# Side-chain changes in a minibinder for a Rieske domain protein

The target is a Rieske domain-containing protein from Bacilli.

Target sequence: MTKIFATKKSKLIPRVGRLITVDGKNIAIFQTTSGSIHALADYCPLTEAPILEGIVSGDFLYEPMREYKISLVTGEIQEPDEGQVTVYPVELSGEDIYLEV

Starting binder sequence: GMSRQELLAYVERKLKIVVAAYMAGVAELEKAGKATQEAKDMVNLGLMFPLRREVRGEVPTQQEKGDLYQHMVARFDELYAAAQ

Every structure and binding outcome described here is a computed prediction, not a measurement.

## Variant 1

Changing the binder from R to L at position 56 and D to H at position 67 is predicted to be far worse than the start, which remains the running best. Binder R56 forms a salt bridge with target E53, while binder D67 only grazes target R18. The variant cannot be placed reliably on the target, perhaps because leucine has no charge to pair with the glutamate.

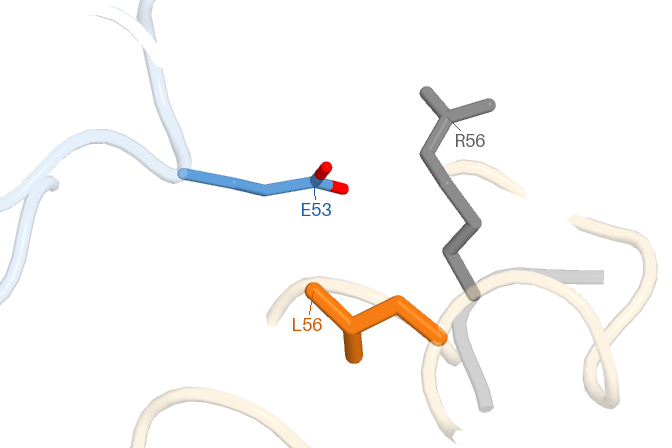
R to L at position 56 beside target E53, with the old side chain gray, the new one orange and target residues blue. Dashes in these pictures mark polar contacts in a single prediction; the discussion ignores those that don't recur across predictions.

## Variant 2

In the prediction, D to T at position 41 with Y to L at position 69 seems to help binding. Threonine keeps the aspartate's hydrogen bond to target S57 and adds contact with target Y62. Leucine still rests against target E53, without the tyrosine's hydrogen bond. Elsewhere, binder E38 gains a salt bridge to target K69. Neither change can take the credit alone, and both carry forward.

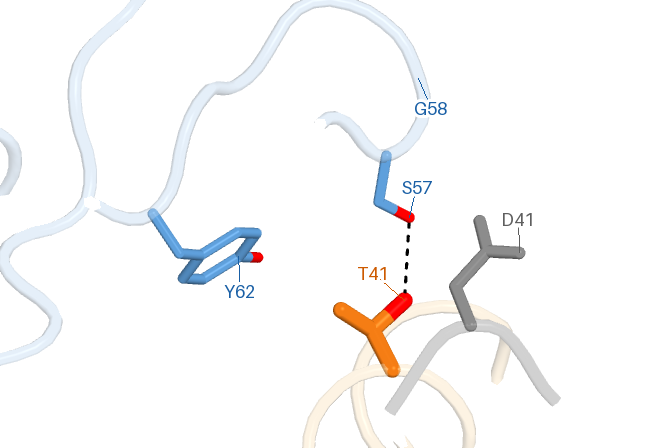
D to T at position 41, with target S57, G58 and Y62.

## Variant 3

With M to I at position 48 and Q to K at position 70, the binder is expected to rank far below the running best. The methionine only brushes target I55, and the glutamine lies against target I13. No dependable complex emerges, and the old contacts do not explain so large a drop.

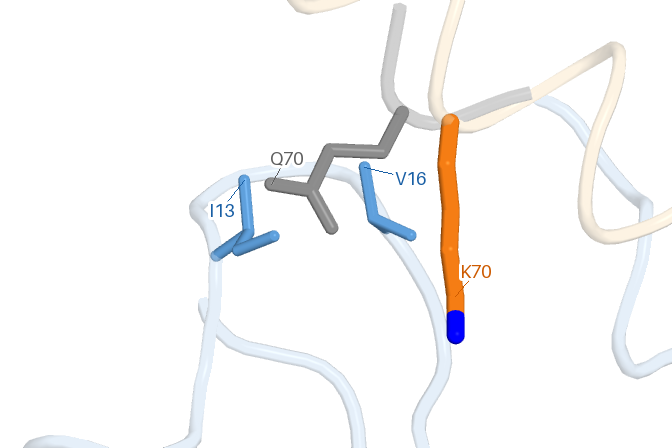
Q to K at position 70, with target I13 and V16.

## Variant 4

Against the running best, R to L at position 52 with L to F at position 69 is computed to be worse. The arginine hydrogen-bonds to the backbone of target E53 and leans on target I55, whereas its replacement merely touches target E53. Phenylalanine keeps contact with target E53 and adds target G54. The lost hydrogen bond may outweigh that extra packing, though the changes are not separated.

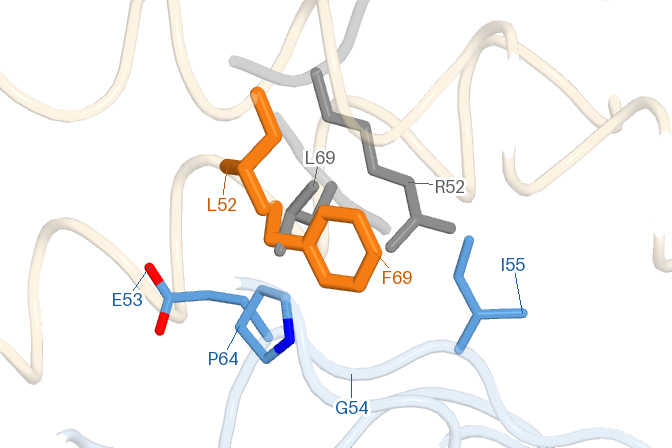
R to L at position 52 and L to F at position 69, with target E53, G54, I55 and P64.

## Variant 5

On its own, R to H at position 56 seems to hurt predicted binding severely. Arginine lies along target E53 and pairs with its charge, but with histidine the binder finds no convincing placement. Histidine is shorter and mostly neutral, so it probably cannot maintain the salt bridge.

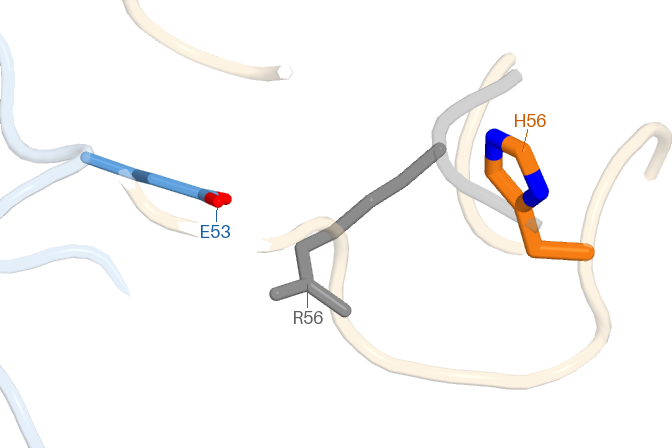
R to H at position 56 near target E53, with the variant laid onto the earlier design's pose.

## Variant 6

With T to Q at position 41 and R to K at position 56, the modelled binder falls far below the running best. Threonine's hydrogen bond to target S57 and arginine's salt bridge to target E53 are both at stake, and the new complex is uncertain. Lysine keeps the positive charge, so charge alone may be insufficient, or glutamine may be too long for its site.

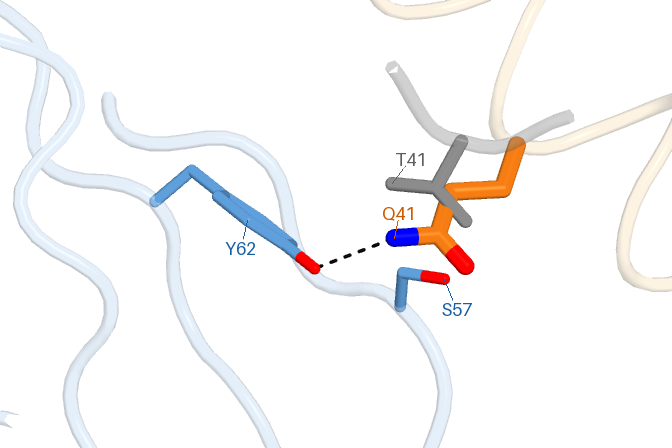
T to Q at position 41, with target S57 and Y62.

## Variant 7

Compared with the running best, Q to P at position 5 with T to D at position 41 is predicted to be better, and both carry forward. Position 5, in the first helix, has no lasting target contact before or after. The restored aspartate hydrogen-bonds to target S57, as threonine does, but gives up target Y62. Meanwhile, binder R52 regains a hydrogen bond to the backbone of target G54, and binder D77 loses its salt bridge to target R15. These mixed shifts do not reveal which change helps.

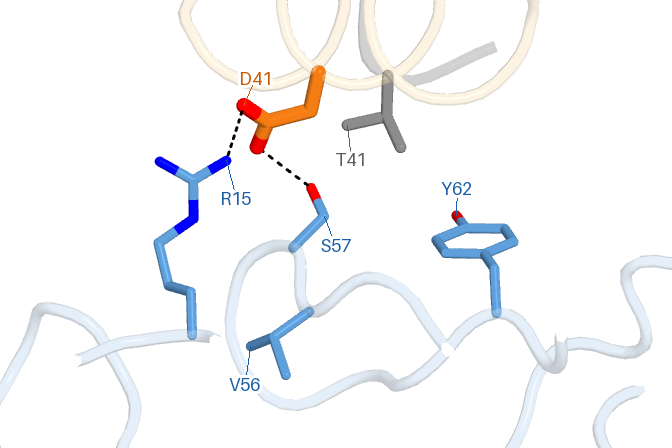
T to D at position 41, with target R15, V56, S57 and Y62.

## Variant 8

As modelled, K to Y at position 65 seems to damage binding badly. The lysine, in the third helix, makes only glancing contact with target E53, yet tyrosine leaves the binding mode unresolved. A bulky neutral ring may suit this acidic neighborhood less than a flexible positive chain.

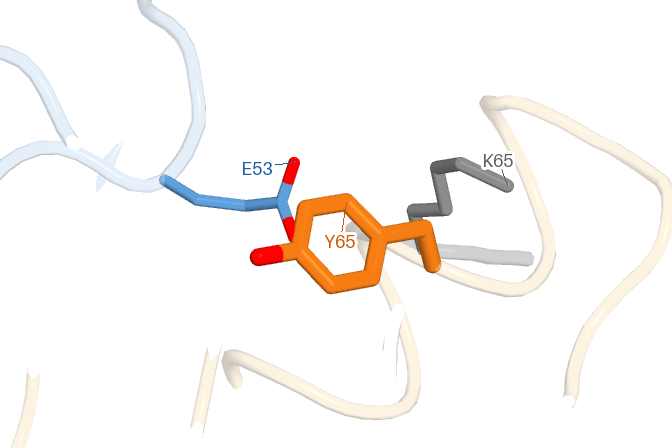
K to Y at position 65 near target E53, with the variant laid onto the earlier design's pose.

## Variant 9

With D to E at position 41 and R to Y at position 56, predicted binding ranks far below the running best. There is no trustworthy complex to inspect. Tyrosine cannot reproduce arginine's salt bridge to target E53, and glutamate may overshoot the aspartate's hydrogen bond to target S57.

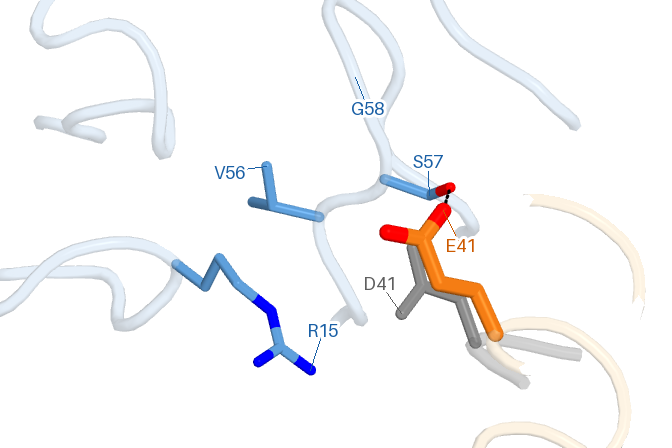
D to E at position 41, with target R15, V56, S57 and G58.

## Variant 10

Relative to the running best, R to M at position 53 with Q to N at position 62 is computed to be far worse. Binder R53 forms a salt bridge with target E67 and a hydrogen bond to the backbone of target P64. Binder Q62 nestles against target L19, P50 and L52 and hydrogen-bonds to target D42. The variant does not dock reliably, which could reflect the lost charge, the shorter amide or both.

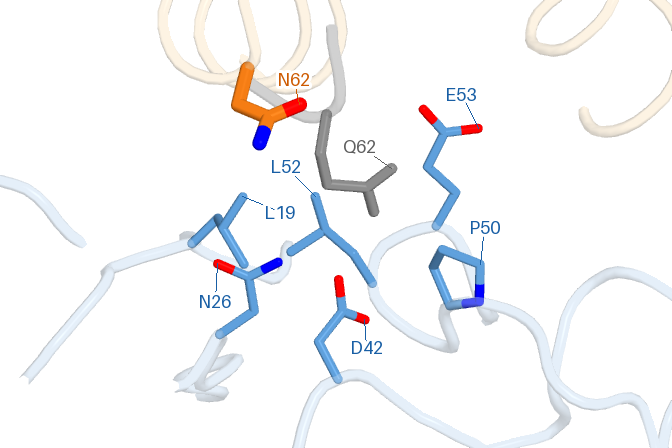
Q to N at position 62, with target residues including L19, D42, P50 and L52.

## Variant 11

Changing L to F at position 45 and F to L at position 49 seems to weaken predicted binding sharply. Both original side chains, in the second helix, press against target I55 and Y62, and binder F49 also spans target G54, E63, P64 and E67. The swapped pair yields no credible placement, suggesting that shape matters here as well as hydrophobicity.

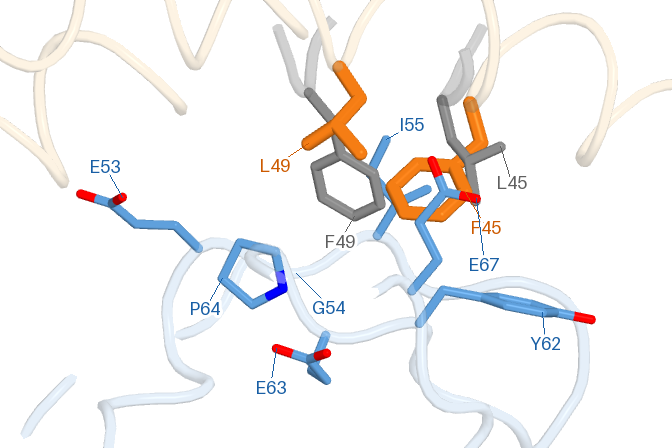
L to F at position 45 and F to L at position 49, with target residues including I55, Y62 and P64.

## Variant 12

With L to F at position 45 and R to Y at position 52, the binder is expected to rank far below the running best. Phenylalanine retains contact with target I55 and Y62 and adds target S57. Tyrosine hydrogen-bonds to target E53, but arginine's bonds to the target backbone disappear. Binder F49 loses contact with target G54, and binder R56 loses its packing against target E53, so the larger rings may displace their neighbors.

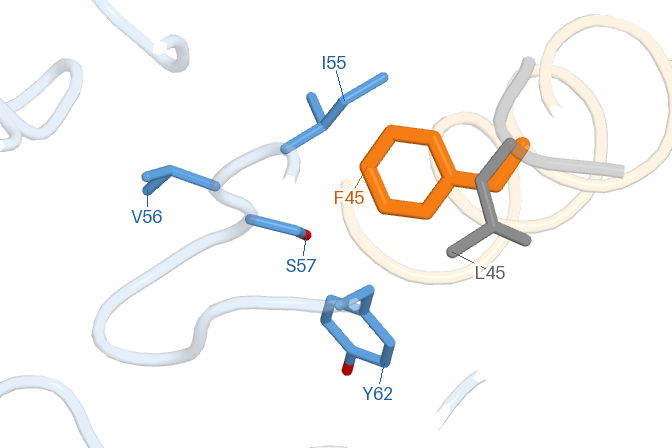
L to F at position 45, with target I55, V56, S57 and Y62.

## Variant 13

Set against the running best, G to K at position 46 is predicted to be far better, and it carries forward. Glycine, in the second helix, makes no sustained target contact. Lysine reaches target E67, lying against it and forming a salt bridge. This added charge pair probably explains the gain.

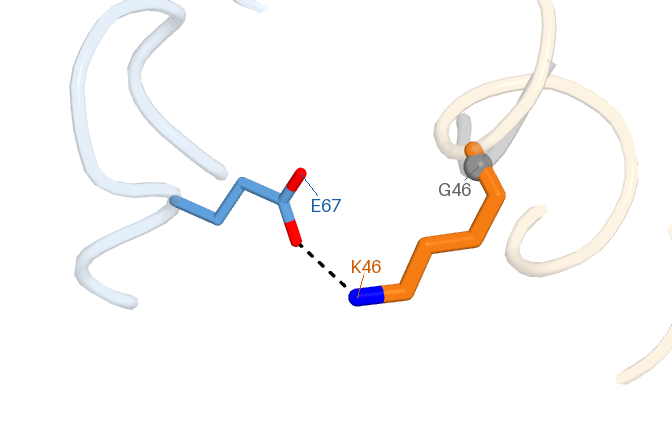
G to K at position 46, with target E67.

## Variant 14

In the prediction, K to R at position 31 with R to N at position 52 seems neutral for binding, so the running best stands. Position 31 stays off the interface. Asparagine replaces arginine's bonds to the backbone of target E53 and G54 with a hydrogen bond to target E53. Binder K65 settles against that glutamate and binder Q70 against target V16, possibly compensating.

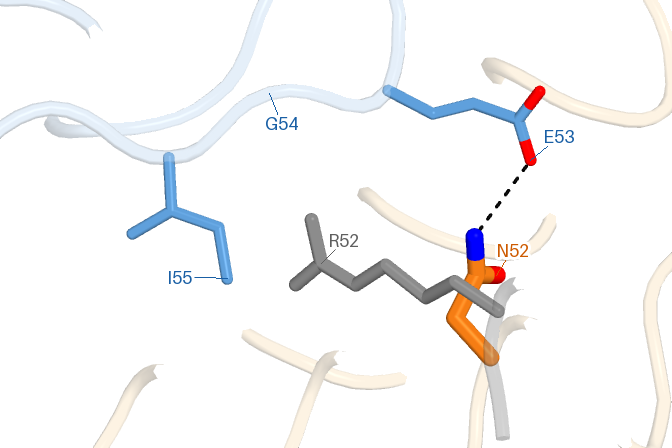
R to N at position 52, with target E53, G54 and I55.

## Variant 15

With N to F at position 44 and R to N at position 52, predicted binding ranks above the running best, and both carry forward. Binder N44 only skims target I55, whereas phenylalanine lies against target I55 and R15. Binder N52 again hydrogen-bonds to target E53. Since the previous variant shares that asparagine and ranks level, the ring is the likelier source of the gain, although it is not tested alone.

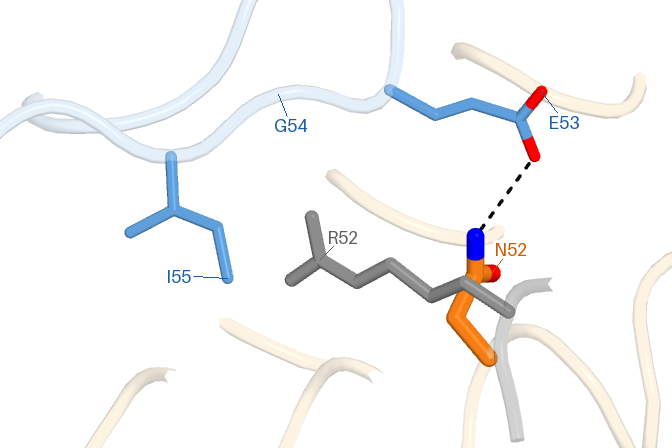
R to N at position 52, with target E53, G54 and I55.

## Variant 16

Against the running best, D to L at position 41 with F to I at position 49 is computed to be far worse. Leucine cannot make the aspartate's hydrogen bond to target S57, and isoleucine lacks the broad ring that covers target I55, Y62 and P64. Either loss could explain why no dependable complex forms.

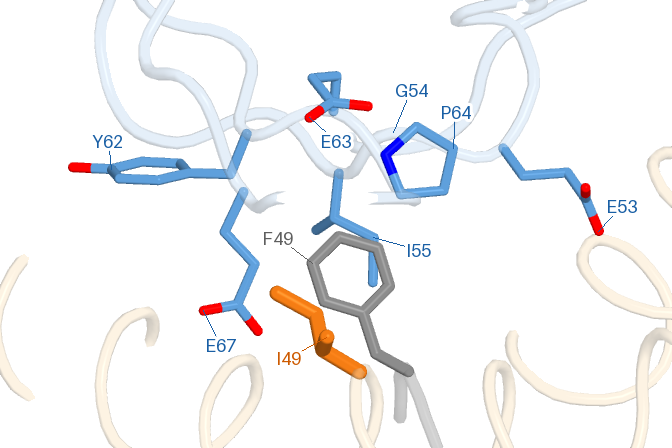
F to I at position 49, with target residues including G54, I55, Y62 and P64.

## What the predictions favor

The overall best is variant 15, predicted to bind far better than the start. It carries Q to P at position 5, N to F at position 44, G to K at position 46, R to N at position 52 and Y to L at position 69.

Final binder sequence: GMSRPELLAYVERKLKIVVAAYMAGVAELEKAGKATQEAKDMVFLKLMFPLNREVRGEVPTQQEKGDLLQHMVARFDELYAAAQ

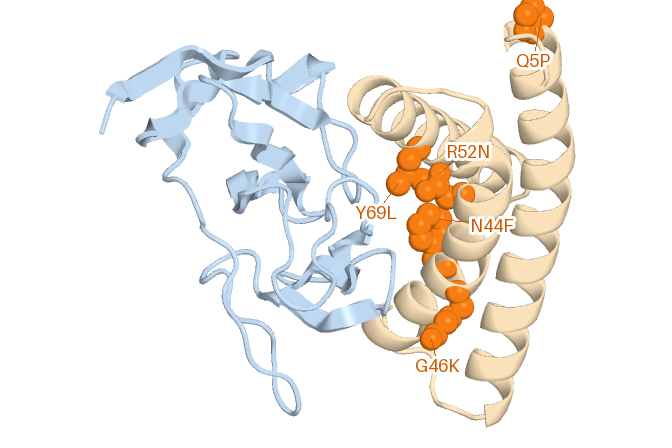
The final complex, with the target pale blue, the binder pale orange and side chains that differ from the start as orange spheres.

The predictions favor a hydrophobic center on the binder's second helix, where F44, L45 and F49 cover the patch around target I55 and Y62. Long positive side chains flank it, with binder R56 pairing with target E53 and binder K46 with target E67.

Binder position 41 suits a short hydrogen-bonding partner for target S57, either aspartate or threonine, and position 52 accepts arginine or asparagine. On the third helix, the favored design places L69 against target V16 and E53 and keeps Q62, K65 and Q70.

The clearest things to avoid are replacing binder R56 and putting tyrosine at position 65. Paired changes also argue, less firmly, against rings at binder positions 45 and 52, smaller aliphatic residues at 49, longer or nonpolar residues at 41, and removing the charge at 53.